The target is an HPt domain-containing protein from Herbaspirillum.

Target sequence: MNDNQYQHINPEPLLEAMGGDAAACRHMFGTFAQSAPATFGRLEDAIKADDAQQVKREAHSLKSMTALVGAGPLTDMLKAIEQQSRAEPPQSAQPQLPELKKLFAAVAGEVRHYVEQVGVPH

Starting nanobody, numbered sequentially along its chain: QVQLQESGGGLVQAGGSLRLSCAASGYTSGILLTAWYRQAPGKEREFVAAINGFGNTYYADSVKGRFTISRDNAKNTVYLQMNSLKPEDTAVYYCAALNLVDSQNERYWGQGTQVTVSS

All structures and changes in binding described here are computed rather than measured.

The first mutant, Y58R+S103G+R107Q, has far lower predicted affinity than the starting design, which remains the reference. Originally, binder Y58 in CDR2 lies against target M18, A24 and H27, while in CDR3, R107 meets target A17 and S103 has no steady partner. The mutant cannot be placed reliably, so lost aromatic packing is only a possible cause.

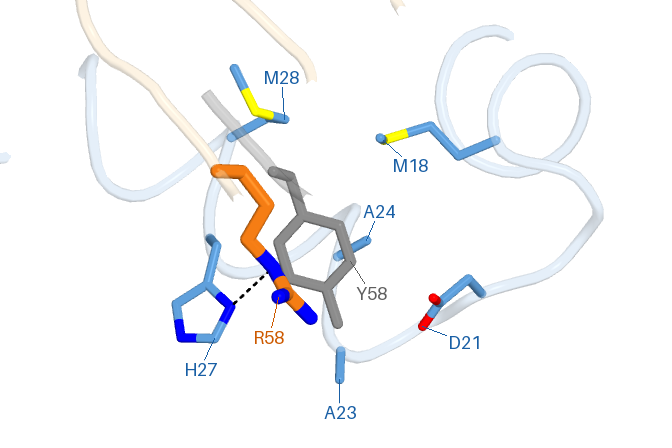
Y58R near target M18, A24 and H27, with the old side chain gray, the new one orange and target residues blue. Here and below, any dashes link polar atoms that lie close in one sampled model; only those that persist from model to model count as bonds in the text.

N99A in CDR3 is predicted to boost binding and is carried forward. Neither side chain contacts the target steadily, but CDR1 residues L32 and L33 gain contacts with target S64 and L68, respectively. The benefit may be indirect, through how the loops settle.

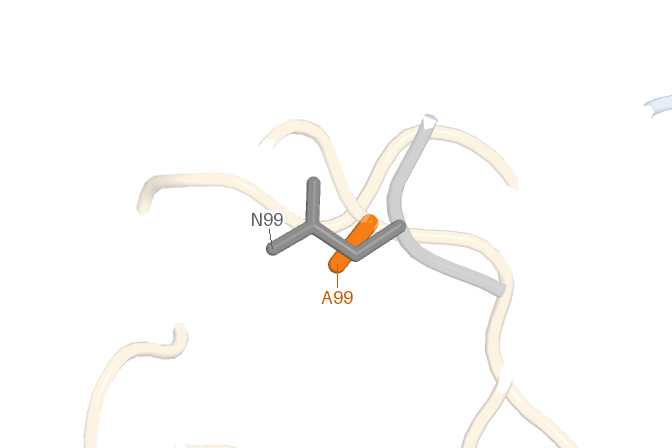
N99A, with no target residue close enough to draw.

With G53V in CDR2, predicted affinity is higher, and this mutant becomes the reference. Glycine has no steady contact, and valine only grazes target S64. So light a touch explains little, though replacing glycine may stiffen the loop.

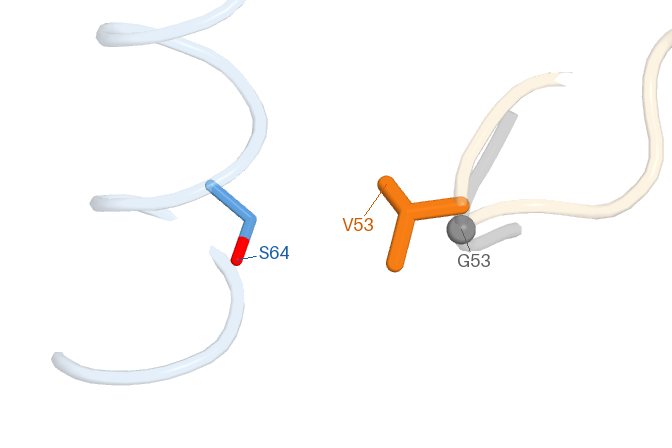
G53V beside target S64.

L32V+N52I+L98W, spanning all three CDRs, is predicted to diminish binding sharply. The shorter V32 loses target S64, I52 retains target M28 and L68, and W98 keeps target A17 but loses P13 and L14. Binder L33 also shifts from target M18 and M28 to L14 and A17. The altered shapes may disturb the hydrophobic fit, but no single substitution can be blamed.

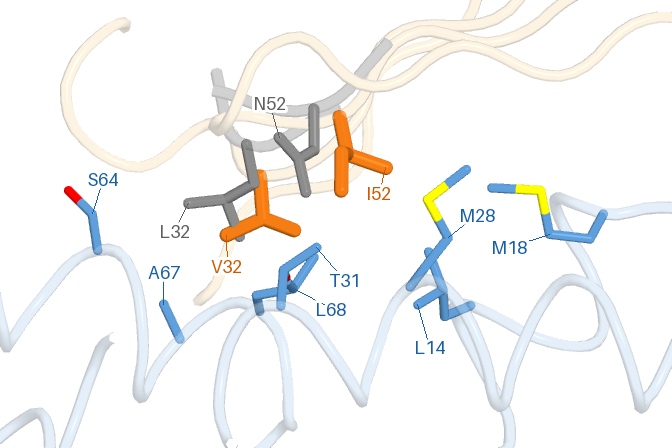
N52I and L32V with target M28, S64, A67 and L68.

L98Q alone gives much lower predicted affinity. Leucine covers target P13, L14 and A17, whereas glutamine reaches only A17, and binder N105 loses its hydrogen bond to the backbone of target A67. A polar amide probably suits this nonpolar helical patch poorly.

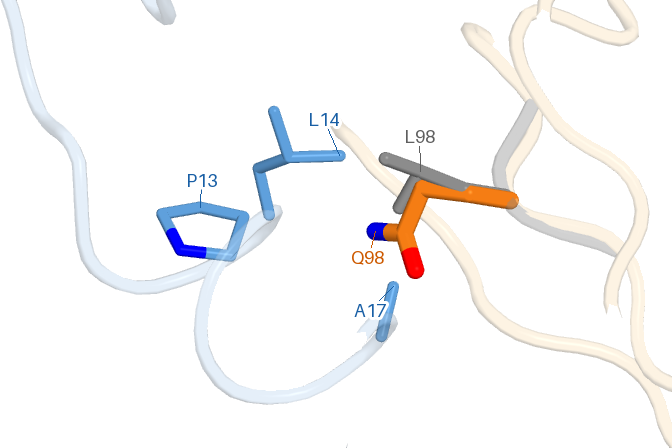
L98Q with target P13, L14 and A17.

For N52M in CDR2, predicted affinity is far lower. Asparagine contacts target M28 and L68, but methionine keeps only M28. Binder L33 loses target M18 and M28, as it does in the mutant containing I52, suggesting that a larger hydrophobic residue here disrupts neighboring packing.

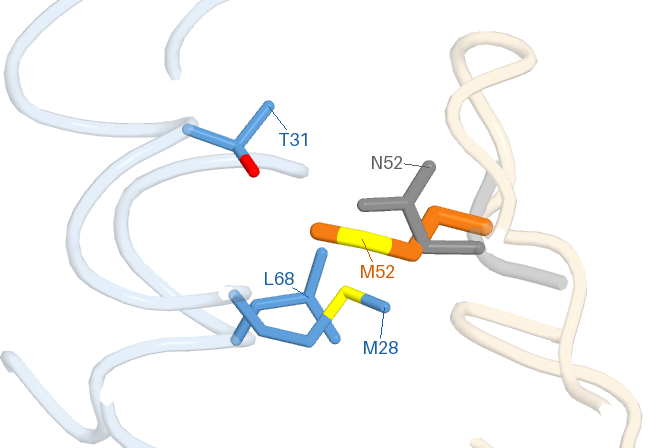
N52M with target M28, T31 and L68.

N56E+L100F+E106T is predicted to boost binding, and all three substitutions enter the reference. In CDR3, L100 contacts target K63 and A67, while F100 spreads over A67, G72, T75 and K79, a surface that may suit a broad ring. In CDR2, E56 trades packing against target T31 for light contact with H27, M28 and T31. Binder Y58 gains a hydrogen bond to target H27 as binder T57 loses one. Position 106 has no steady contact either way, and this mutant alone cannot apportion the gain.

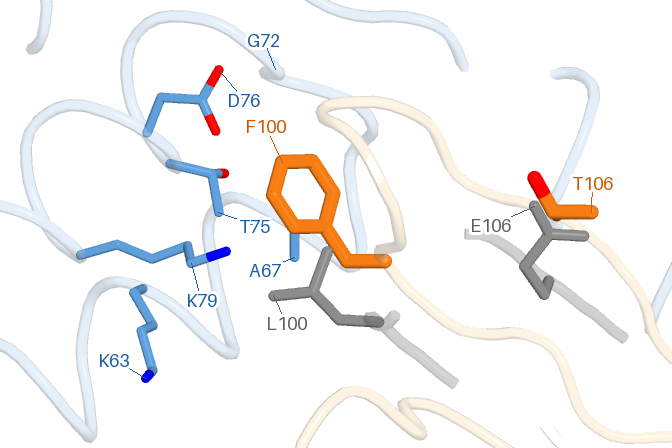
L100F and E106T with target K63, A67, G72, T75 and K79.

E56D lowers predicted affinity. Aspartate sits against target T31 and hydrogen-bonds to it, but binder Y58 loses its hydrogen bond to target H27 and its contact with M28. Those losses may outweigh the new bond.

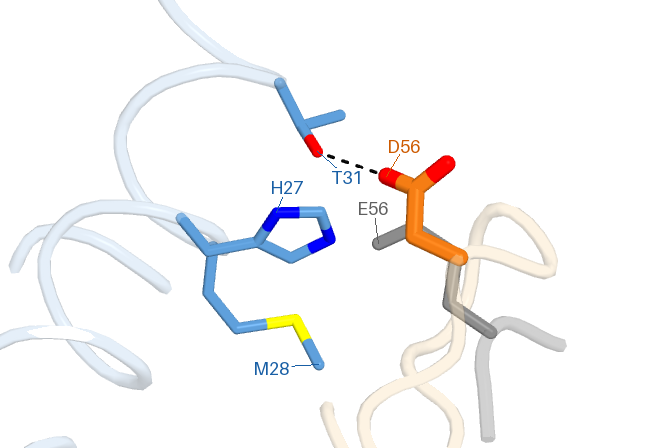
E56D with target H27, M28 and T31.

Reversing the charge with E56K is predicted to diminish binding greatly. Lysine still brushes target H27 and T31, though no longer M28. This small difference does not explain the result, and positive charge may be unfavorable here.

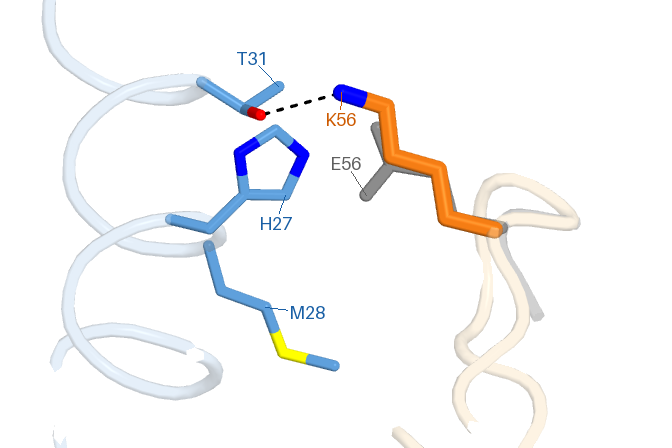
E56K with target H27, M28 and T31.

Y27D+F54S+N105M has far lower predicted affinity. In CDR1, D27 gives up a glancing contact with target K79. In CDR2, S54 loses all of the phenylalanine's packing against target S64, M65 and L68. In CDR3, M105 keeps target P13 but lacks the hydrogen bond to the A67 backbone. Losing the ring is plausibly costly, although its effect is not isolated.

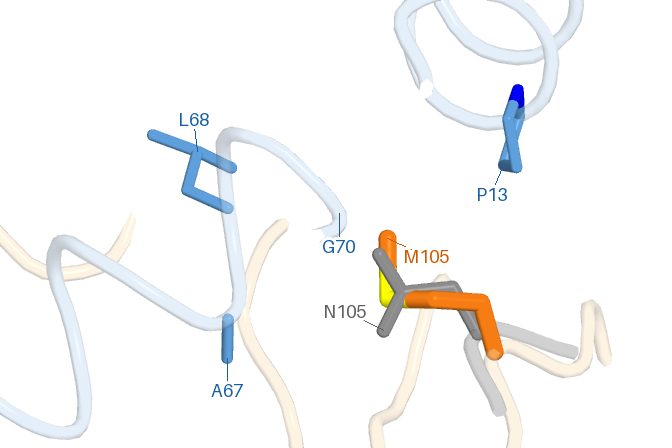
N105M with target P13, A67, L68 and G70.

The reversion E56N is predicted to diminish binding, which supports a contribution from glutamate to the earlier gain. Asparagine skims target M28 and T31 but not H27. Binder Y58 switches its hydrogen bond from target H27 to D21 and loses M28, while binder L33 loses target M18. Together, the substitutions at position 56 suggest that both length and negative charge matter.

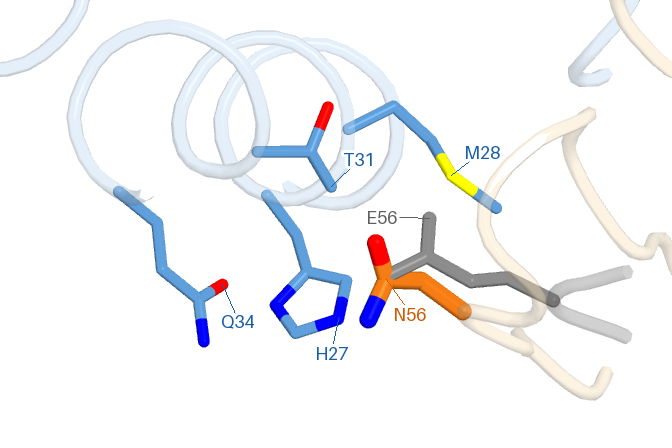
E56N with target H27, M28, T31 and Q34.

Predicted affinity is much lower with L33Q in CDR1. Leucine rests against target M18 and M28, whereas glutamine hydrogen-bonds to the backbone of target A17. The bond apparently cannot replace hydrophobic contact with the methionines.

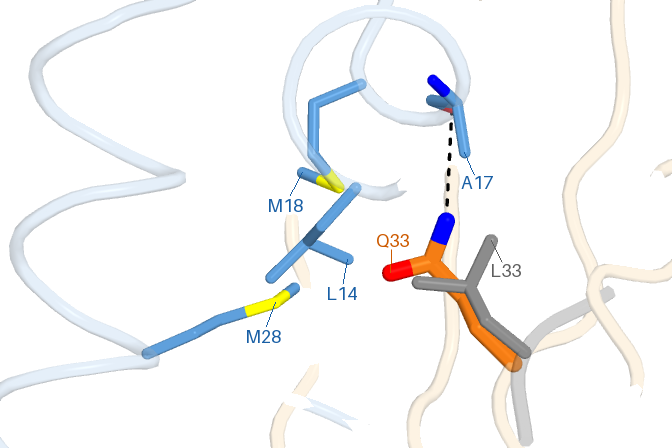
L33Q with target L14, A17, M18 and M28.

L33D+S103D+R107Y is predicted to diminish binding severely. In the reference, L33 meets the target methionines, S103 hydrogen-bonds to target D76, and R107 lies along target E16 and A17, bonding to the E16 backbone. The mutant's placement is too uncertain to assign contacts. Plausible costs include a charge in the methionine patch, repulsion from target D76 and loss of a positive charge beside target E16.

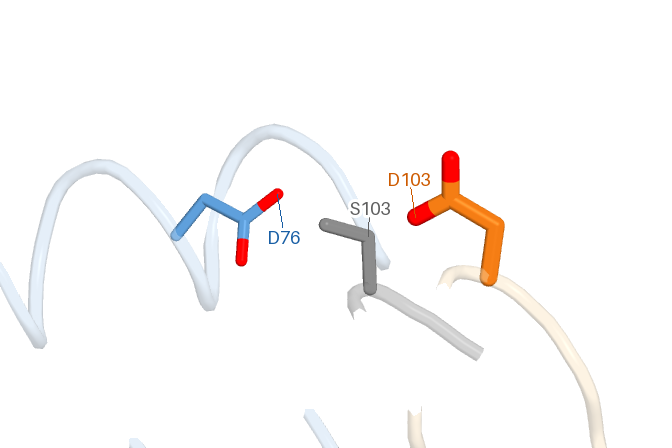
S103D near target D76, with the mutant overlaid on the reference's pose.

E56D+Y58V+N105D gives far lower predicted affinity. D56 again bonds to target T31. V58 retains target M18, A24 and M28 but has no hydroxyl to bond with H27, and D105 keeps target P13 but loses the bond to the A67 backbone. Unlike asparagine, charged aspartate cannot donate a side-chain hydrogen bond. These losses may add to the cost of E56D.

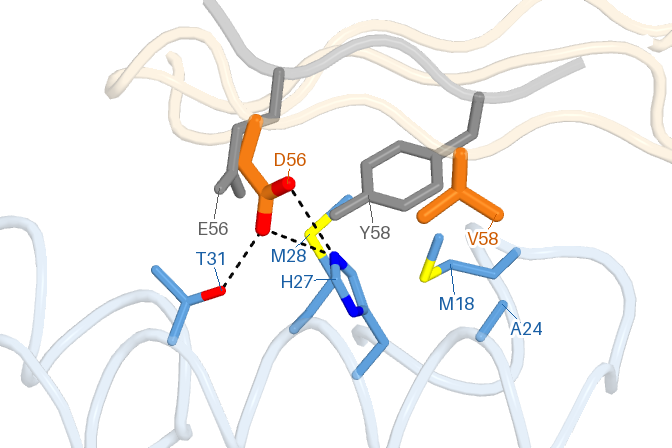
Y58V and E56D with target M18, A24, H27, M28 and T31.

With L98M+F100L+S103W, all in CDR3, predicted affinity is much lower. M98 preserves leucine's contacts, but L100 reaches only target A67. W103 lies against target T75, D76 and K79 without serine's hydrogen bond to D76, and binder Y58 loses its bond to target H27. The new ring seemingly fails to offset the combined losses.

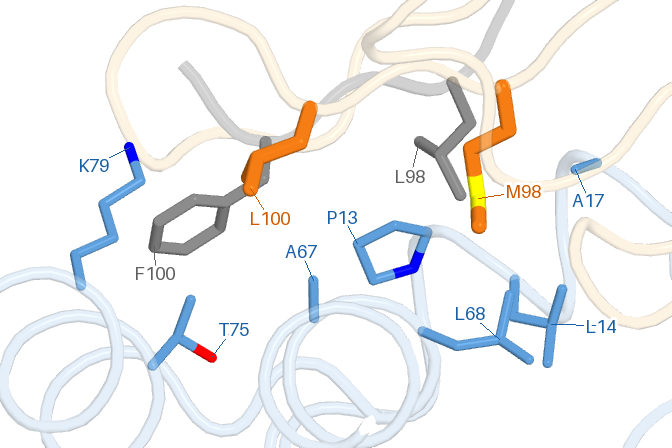
L98M and F100L with target P13, L14, A17, A67, T75 and K79.

E56D+Y58F+F100Y leaves predicted affinity essentially unchanged, and the reference stands. D56 has no steady contact, and F58 keeps the tyrosine's packing while touching target H27 without a hydrogen bond. Y100 loses target K79 but hydrogen-bonds to target D76 and the G72 backbone. Since E56D alone is unfavorable, the aromatic substitutions together may compensate for it.

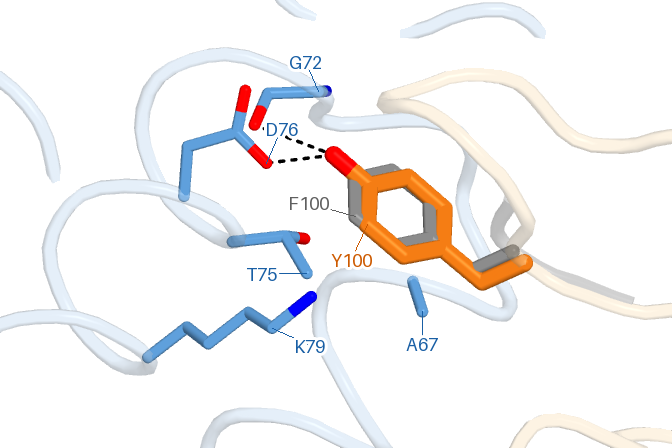
F100Y with target A67, G72, T75, D76 and K79.

N105W has about the same predicted affinity as the reference and is not retained. Tryptophan preserves the contact with target P13 and the hydrogen bond to the A67 backbone, adding packing against target A67, G70, A71 and G72. Both side chains can donate a hydrogen bond, which may matter more here than extra surface.

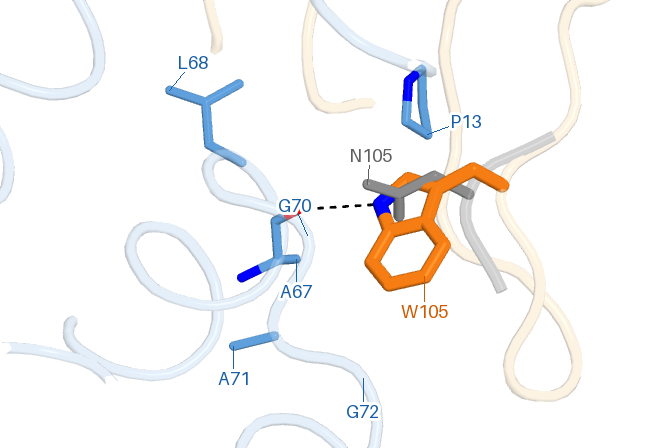
N105W with target P13, A67, G70, A71 and G72.

The best design is therefore N99A+G53V+N56E+L100F+E106T, whose predicted affinity is far higher than that of the starting nanobody and whose interface is modelled with confidence.

Final sequence: QVQLQESGGGLVQAGGSLRLSCAASGYTSGILLTAWYRQAPGKEREFVAAINVFGETYYADSVKGRFTISRDNAKNTVYLQMNSLKPEDTAVYYCAALAFVDSQNTRYWGQGTQVTVSS

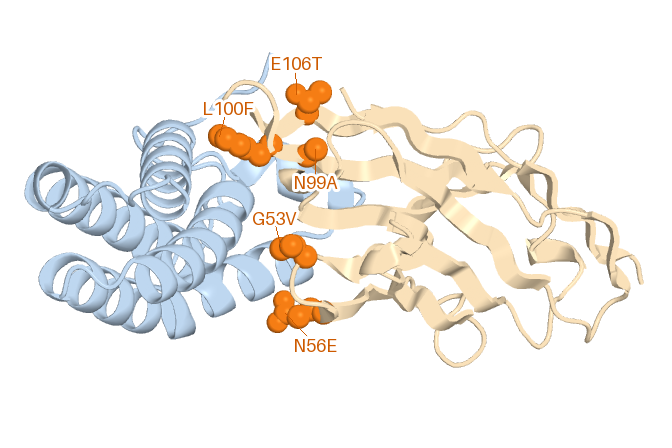
The final complex, with the target pale blue, the binder pale orange and side chains that differ from the start as orange spheres.

The predictions favor a hydrophobic core in which binder L33 covers target M18 and M28, and binder L98 covers target P13, L14 and A17. Binder L32 and F54 extend it around target L68, while binder F47 and A50 adjoin target M18. Aromatic rings appear preferred at binder positions 54, 58 and 100, although that evidence comes from combined substitutions. Around this core, the modelled hydrogen bonds link binder Y58 to target H27, binder S103 to target D76, and binder Y37, N105 and R107 to the target backbone.

Among binder positions with little direct contact, the predictions favor valine at 53, glutamate at 56 and alanine at 99. Position 105 accepts either asparagine or tryptophan, both hydrogen-bond donors. They disfavor glutamine in place of the leucines at 33 and 98, methionine at 52, and aspartate, asparagine or especially lysine at 56. An added hydrogen bond or broader contact does not by itself raise predicted affinity, particularly when existing packing is lost.